Side chains at the interface of a minibinder and a GNAT acetyltransferase

A loop arginine stood out on the target, a GNAT family N-acetyltransferase from Streptomyces: it offered its backbone for hydrogen bonding, its long stem for packing and its charged tip for a salt bridge. The binder was a 78-residue minibinder. All structures and shifts in binding described here were computed, and none was checked by experiment.

Target sequence: MSFEPRTREQVAEVVSRSIASATATPRAEYQLAVVERKTGELIGSGRLATDPHQQRGATMGFVLHPDAWGVGYGLETVRLLLGLGFEELGLHRIWGARSPLNEASARTMAAAGMVEEGTVREHIFKAGRWRDSVVHAMLDSEWAAAPPQRA

Starting binder: RRSLLLYAPSPGGFDPIDSGGMRRLSRDEIRELRRRFERSFARQFADVEKSEELFDETTFRLYAVFLLFKAGFERAER

The predicted pose of the binder on its target:
């Protein structure tokens, strides 16, 4: 885990920024609740954020509560984020980064059709040190060519 | 088969996102979603409202999303 513990004040700052971003034009960030439909349970969060310097490009990320692991929710979450980006927002390229040690995330992104592109050396400063990230991405043409993902 | 919903806050409260795309929720749907969300919060974060301690990453992100959605429910009910 590369995330240092946070205070209630830091939580409030994230919420305030997310509310503000929801009213921006153009909207650059989607901070999302991941909810199990049948129960209404909050099981995770997702994020899709555009970069004004990368036309029709966005980064994505997600986290799931550990009690919700192992049942395919990671893959479904990624597919929903990609669908939002490509189908609703008209994006060209969506990418995510993972720790080199996070093989579960790698498998999930690969299963969603994202392509590993390489390592961004010393990408993120966390816990007093720089950490590499492995980038996976998908293009709109690849999304359009992908077979339906329904089971 | 189980399915997920993603919920995005919006000027009107919420825009759910699922495999069928975004749609506006009715007032009754928002009330029911709020009830379920508050029950989920009570189960998962019973100690959070009492804590002044730092959160791990998972707790931090889920609690932030819960608060974001609570604010969205309040906007939608106006």
């Amino acid at each position: 885990m590369s995330f240092e513990p946070r205070t209630r004040e830091q939580v409030a700052e994230v919420v305030s920024r997310s509310i503000a971003s929801a009213t921006a034009t153009p909207r650059a960030e989607y901070q999302l609740a991941v909810v199990e439909r049948k129960t209404g349970e909050l099981i995770g969060s997702g994020r899709l954020a555009t970069d004004p310097h990368q036309q029709r490009g966005a980064t994505m990320g997600f986290v799931l509560h550990p009690d919700a692991w192992g049942v395919g929710y990671g893959l479904e979450t990624v597919r929903l984020l990609l669908g939002l980006g490509f189908e609703e927002l008209g994006l060209h390229r969506i990418w995510g980064a993972r720790s080199p040690l996070n093989e579960a995330s790698a498998r999930t992104m690969a299963a969603a059709g994202m392509v590993e592109e390489g390592t961004v050396r010393e990408h993120i400063f966390k816990a007093g040190r720089w950490r590499d990230s492995v980038v996976h991405a998908m293009l709109d043409s690849e999304w359009a060519a992908a077979p339906p993902q329904r089971a | 088969r189980r399915s997920l919903l993603l919920y995005a806050p919006s000027p009107g409260g919420f825009d759910p996102i699922d495999s069928g795309g975004m749609r506006r929720l009715s007032r009754d749907e928002i009330r029911e979603l709020r009830r379920r969300f508050e029950r989920s919060f009570a189960r998962q974060f019973a100690d959070v409202e009492k804590s002044e301690e730092l959160f791990d990453e998972t707790t931090f992100r889920l609690y932030a999303v819960f608060l974001l959605f609570k604010a969205g429910f309040e906007r939608a009910e106006r």

That arginine, target Arg37, met binder Ser3, Leu5 and Asp18. The binder's first strand paired with the target strand carrying Ala33 and Val35. Its first helix passed target Gly40, Glu41 and Leu42, and its second lay against the target helix bearing Val11, Val15 and Ile19. Every substitution was made in the binder, and each design was compared with the baseline, the best design up to that point.

The binder was first changed by Met22Ile/Thr58Val. Met22, in a loop, had grazed target Glu88, while Thr58, in the second helix, had lain loosely by target Val63 to Pro66. What followed was a predicted enhancement of binding, and this design became the baseline. Ile22 packed on target Glu88, Val58 remained a light contact, and binder Phe45 reached target Leu42. Firmer packing or the removal of a hydroxyl from mostly nonpolar surroundings may have helped, but neither substitution was tested alone.

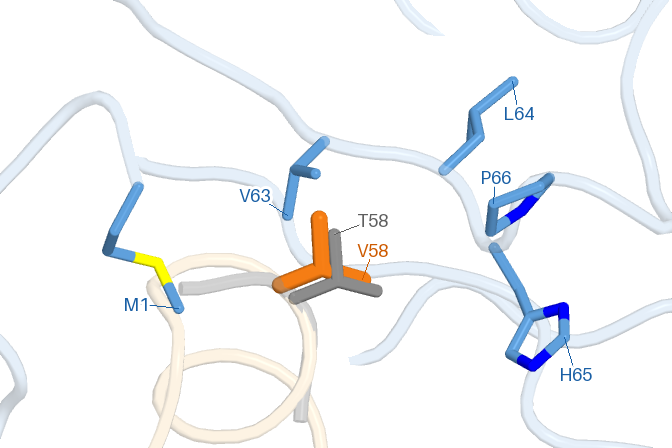
Thr58Val beside target Val63, His65 and Pro66, with the old side chain in gray, the new one in orange and target residues in blue. Each close-up shows one of several predicted models, with close polar atoms joined by dashes; the text goes by what most predictions agree on, which may be fewer bonds.

Arg36Gln/Phe55Asp altered a first-helix arginine that skimmed target Arg37 to Gly40 and a loop phenylalanine that packed on target Arg6, Thr7, Arg8 and Val11. Once the pair was introduced, the binder became a weaker one in the model. Gln36 packed on target Gly40, but Asp55 touched only target Pro5. The backbone hydrogen bond to target Arg6 passed from position 55 to binder Leu54, and binder Glu57 lost its salt bridge to that arginine. A small carboxylate was probably a poor replacement for the ring, though Gln36 may have shared the cost.

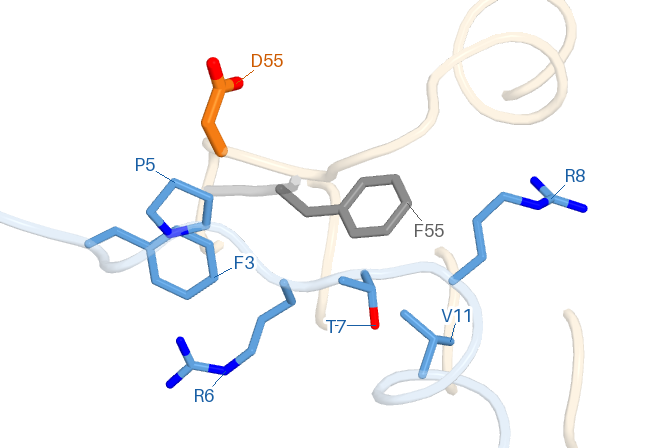
Phe55Asp near target Pro5, Arg6, Thr7, Arg8 and Val11.

Ile22Val/Val58Ile shortened the side chain resting on target Glu88 and lengthened the one brushing target Val63, His65 and Pro66. Judged against the baseline, it conferred diminished predicted binding. Val22 still met target Glu88 and Ile58 packed on target Val63 and Pro66, while binder Phe55 lost its packing on target Arg6. The extra bulk at 58 may have nudged the neighboring loop, but the two effects could not be separated.

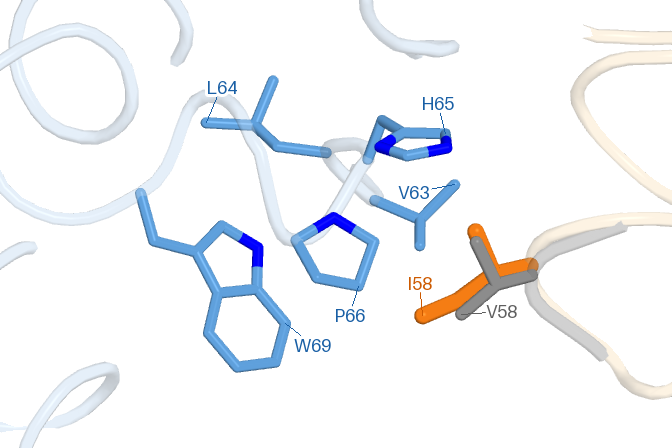
Val58Ile beside target Val63, His65 and Pro66.

Ser19Pro replaced a loop serine that only just reached target Leu80. The computed consequence for binding was impairment. Pro19 made no lasting contact with the target, and distant contacts lapsed, including those of binder Phe55 and Glu57 with target Arg6. Proline restricts the backbone and lacks an amide hydrogen, so it may have distorted this loop.

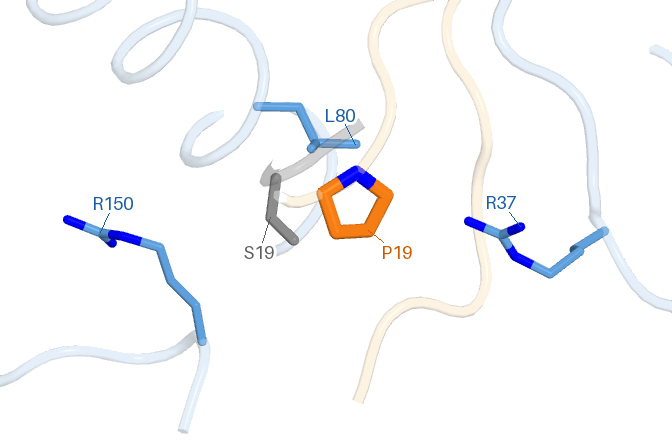
Ser19Pro with target Arg37, Leu80 and Arg150.

Leu68Phe enlarged a second-helix residue that lay on target Val15, Ser18, Ile19 and Gln31. With it, the binder was predicted to become weaker. The ring reached target Ala22 but left Val15, and binder Val65 lost its packing on target Leu42. It seemed to exchange one contact for another, perhaps shifting the helix as it did so.

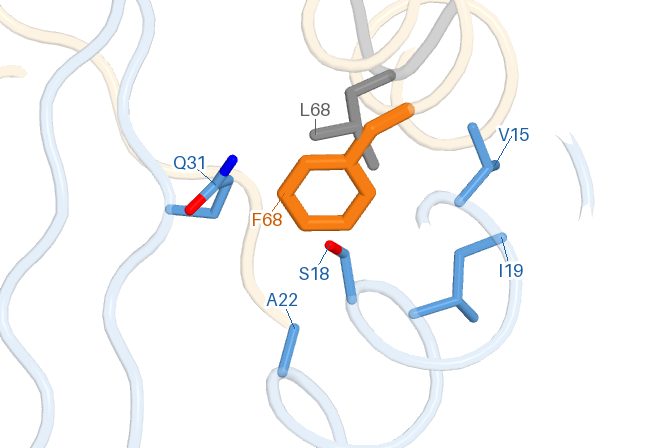
Leu68Phe among target Val15, Ser18, Ile19, Ala22 and Gln31.

Ser10Glu put a charge on a loop where serine had lightly touched target Ala22. Relative to the baseline, it reduced modelled binding. Glu10 approached target Arg27 without forming a salt bridge, and packing elsewhere slipped, including binder Phe55 on target Thr7. The local contacts did not explain the loss.

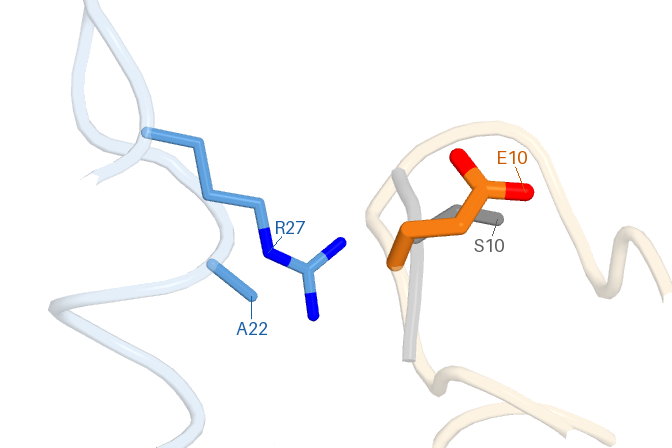
Ser10Glu near target Ala22 and Arg27.

The binder was next changed by Ser40Gln/Leu68Phe. In the baseline, Ser40 of the first helix sat at the edge of contact with target Gly40, Glu41 and Leu42, and Leu68 still lay on target Val15, Ser18, Ile19 and Gln31. Predicted binding was enhanced, and both substitutions were carried forward. Gln40 packed on target Glu41 and Leu42 and hydrogen-bonded to the Leu42 backbone, a bond that binder Gln44 gave up. Phe68 made the same contacts as when tried alone. Since it had been unfavorable then, the gain pointed to Gln40, whose length presumably let it pack and place its amide at once.

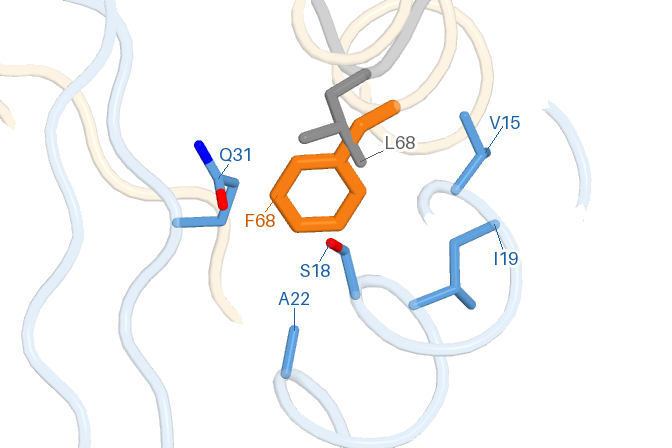
Leu68Phe, here accompanied by Ser40Gln, among target Val15, Ser18, Ile19, Ala22 and Gln31.

Ser51Asp/Val58Leu changed a loop serine just within reach of target Arg8 and a valine that now packed on target Val63. Once it was introduced, the binder became a much weaker one by prediction. Asp51 made a backbone hydrogen bond with target Arg8 but no salt bridge. Leu58 moved from target Val63 to Pro66, and binder Leu62 lost target Leu42. Both designs that enlarged Val58 had now fared worse, suggesting limited room there, although each carried another substitution.

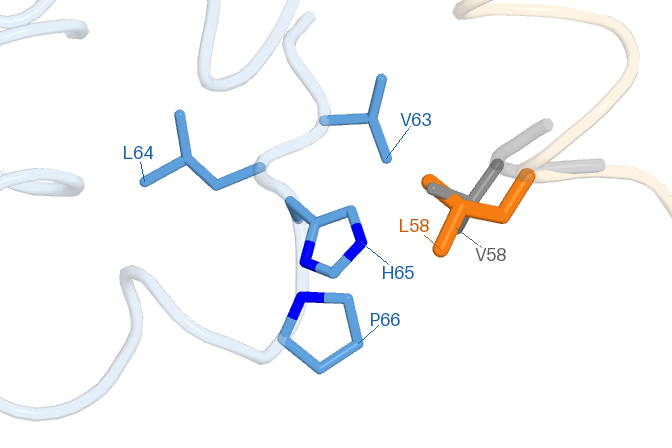
Val58Leu beside target Val63, His65 and Pro66.

Ala8Leu lengthened a first-strand residue that had scarcely reached target Tyr30 and Leu32. Judged against the baseline, it conferred improved predicted binding and was kept. Leu8 packed on both residues, and binder Leu4 gained contact with target Thr77. The leucine probably covered nonpolar surface that a methyl group had been too short to bury.

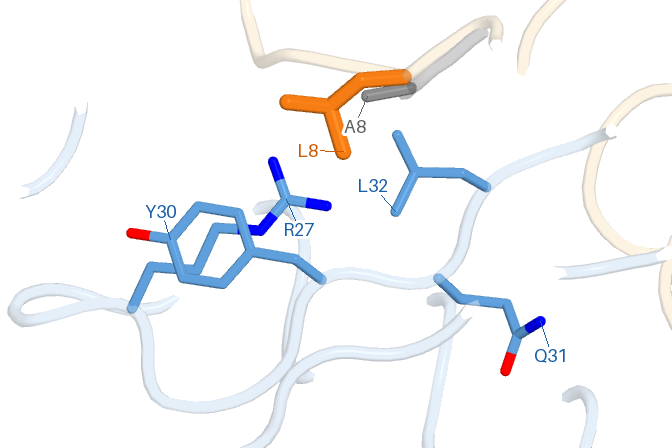
Ala8Leu beside target Arg27, Tyr30 and Leu32.

Leu54Pro changed a loop residue that rested on target Pro5. What followed was an enhancement of computed binding, and this design became the baseline. Pro54 packed on the same target proline, so no new contact accounted for the gain. It may have stiffened the loop in a shape that suited neighboring binder Phe55.

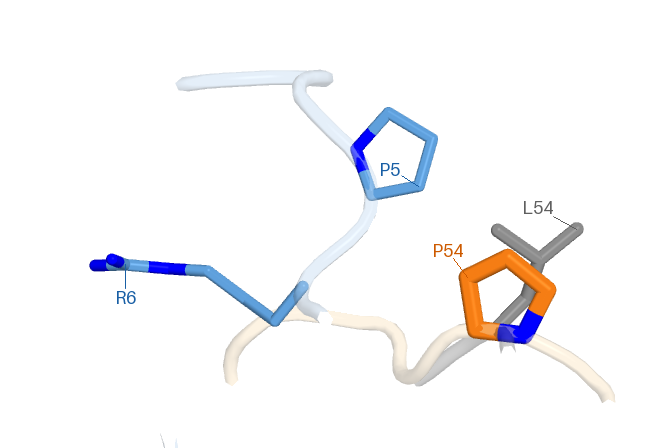
Leu54Pro next to target Pro5 and Arg6.

Arg36Ile replaced an arginine in only glancing contact with target Gly40. With isoleucine there, the binder was expected to be far weaker. Ile36 packed on target Gly40 and Glu41, but binder Phe37 lost target Ala33 and binder Phe68 lost target Ala22. Like the earlier glutamine, it removed a positive charge near an acidic target residue and pressed more closely on the loop. Either change might have been costly.

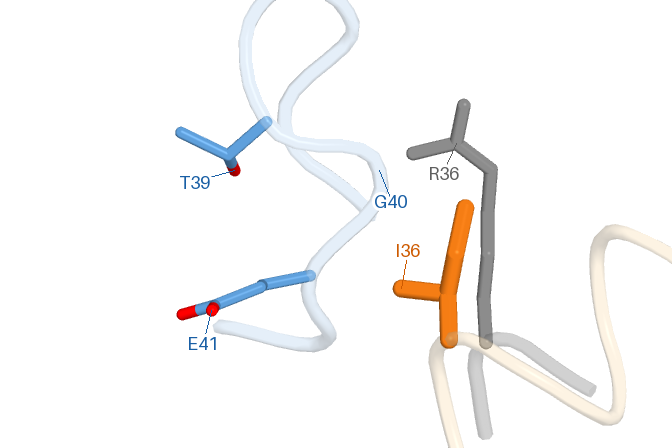
Arg36Ile near target Thr39, Gly40 and Glu41.

Leu4Ala/Tyr63Phe trimmed a first-strand leucine seated among target Val34, Tyr73, Glu76 and Thr77, and removed the hydroxyl from a tyrosine lying on target Val11. Compared with the baseline, it greatly diminished predicted binding. Phe63 kept its contact, whereas Ala4 lost target Val34 and Thr77, and adjacent binder Ser3 came away from target Tyr73 and Glu76. An underfilled pocket at position 4 was the likelier cause, though this design did not isolate it.

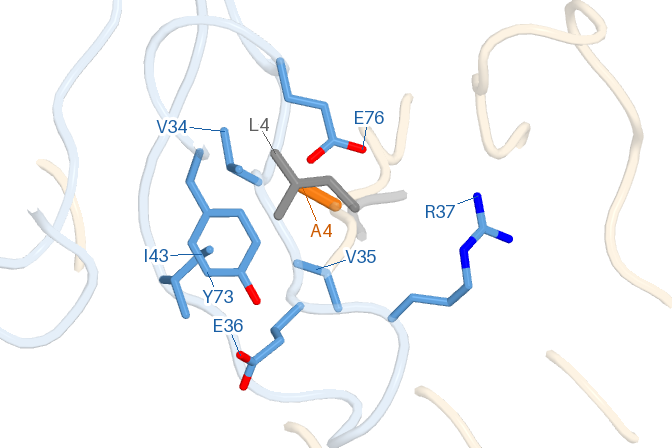
Leu4Ala with target Val34, Ile43, Tyr73 and Glu76.

The binder was then changed by Gln44Ser/Glu57Ala. Gln44 had brushed target His65, and Glu57 had formed a salt bridge with target Arg6. The prediction was no net effect on binding, and the baseline stood. Ser44 had no stable contact, and Ala57 hardly reached the arginine. Unless the substitutions offset each other, the bridge contributed little, as is common when water competes for the charges.

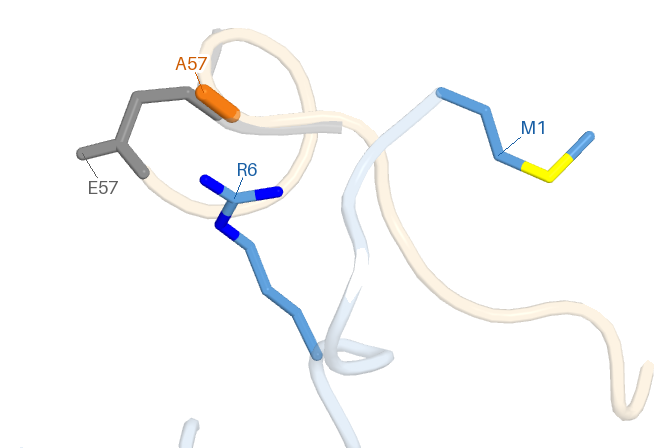
Glu57Ala near target Met1 and Arg6.

Ser3Asp altered a residue that packed on target Tyr73 and made backbone hydrogen bonds with target Arg37 and Glu76. Once it was introduced, the modelled binder was neither tighter nor weaker, and the serine was retained. Asp3 kept all these contacts, although its charge lay close to that of target Glu76. The position apparently worked mainly through its backbone.

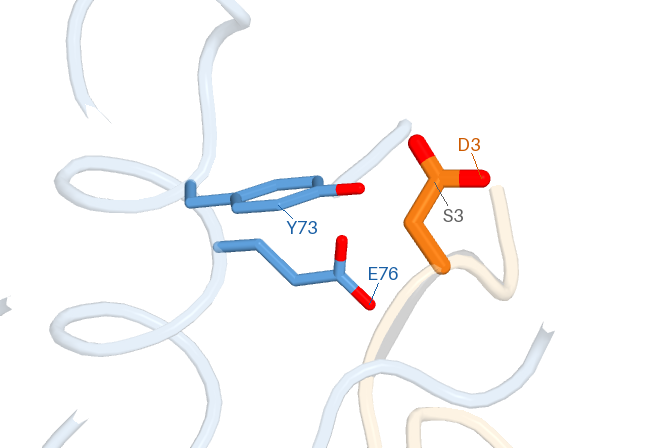
Ser3Asp beside target Tyr73 and Glu76.

Gln40Val removed an amide that hydrogen-bonded to target Glu41 and the Leu42 backbone, from a side chain that packed on both. Judged against the baseline, it conferred sharply diminished predicted binding. Val40 only packed on target Glu41. Binder Gln44 took back the bond to target Leu42, but binder Phe37 lost target Ala33, Val35 and Leu42. This supported the inference that Gln40, with both reach and polarity, helped seat the first helix.

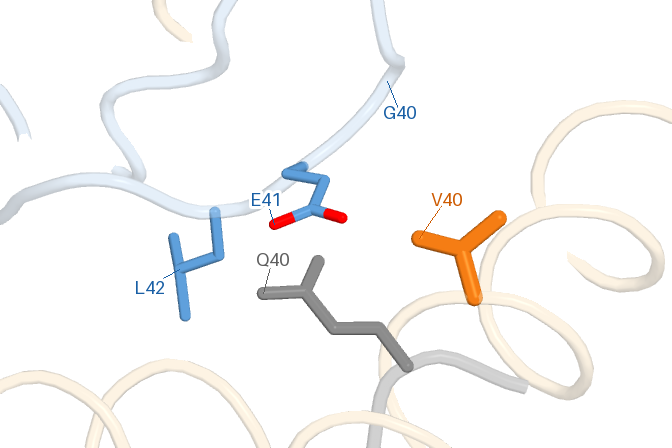
Gln40Val against target Gly40, Glu41 and Leu42.

Leu4Met substituted an unbranched side chain for the leucine packed on target Val34, Tyr73, Glu76 and Thr77. What followed was a large predicted impairment of binding. Met4 lost that packing and the backbone bond to target Glu76, forming a backbone bond with target Val35 instead, while binder Pro9 lost its bond to target Arg27. The strand may have slipped. Together with the alanine design, this suggested that the pocket needed leucine's shape as well as its hydrophobicity.

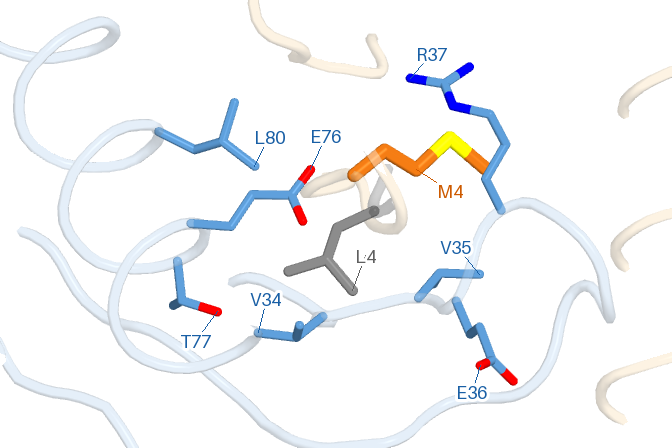
Leu4Met with target Val34, Val35, Glu76 and Thr77.

The best design overall was the baseline established by Leu54Pro, carrying Ala8Leu/Met22Ile/Ser40Gln/Leu54Pro/Thr58Val/Leu68Phe. Its predicted binding was far better than that of the starting binder, and its interface was modelled with confidence.

Final binder: RRSLLLYLPSPGGFDPIDSGGIRRLSRDEIRELRRRFERQFARQFADVEKSEEPFDEVTFRLYAVFLFFKAGFERAER

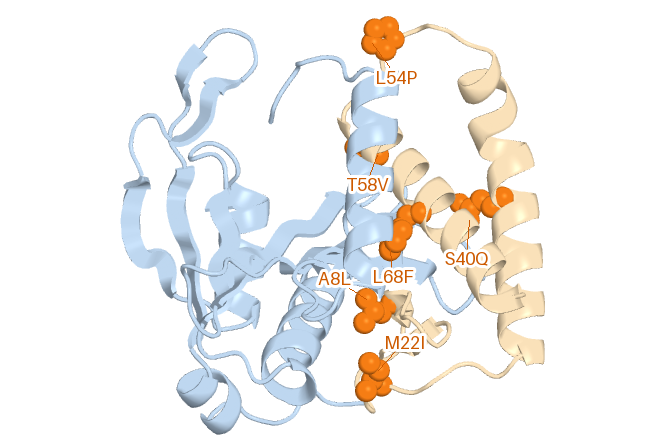
The final complex, with the target in pale blue, the binder in pale orange and side chains that differ from the start as orange spheres.

The predictions favored a binder strand paired with target Ala33 and Val35 and anchored by leucines: Leu4 against target Val34, Tyr73 and Thr77, and Leu8 against target Tyr30 and Leu32. They favored glutamine at binder position 40, long and polar enough to engage target Glu41 and Leu42, and proline at 54. Less certainly, they favored the Phe55 ring across target Arg6 to Val11, isoleucine at 22 and a compact valine at 58. Binder Leu6, Phe37, Phe60, Leu62 and Val65 supplied further nonpolar packing but were never varied, and Phe68 had no demonstrated advantage over leucine.

The predictions disfavored shrinking or reshaping Leu4, putting valine at 40, replacing Arg36, placing proline at 19 and, probably, enlarging Val58. No design that added an acidic residue improved, even near a target arginine, and the Glu57 salt bridge appeared dispensable. In these models, the target preferred well-fitted nonpolar side chains and well-placed hydrogen bonds to added charge.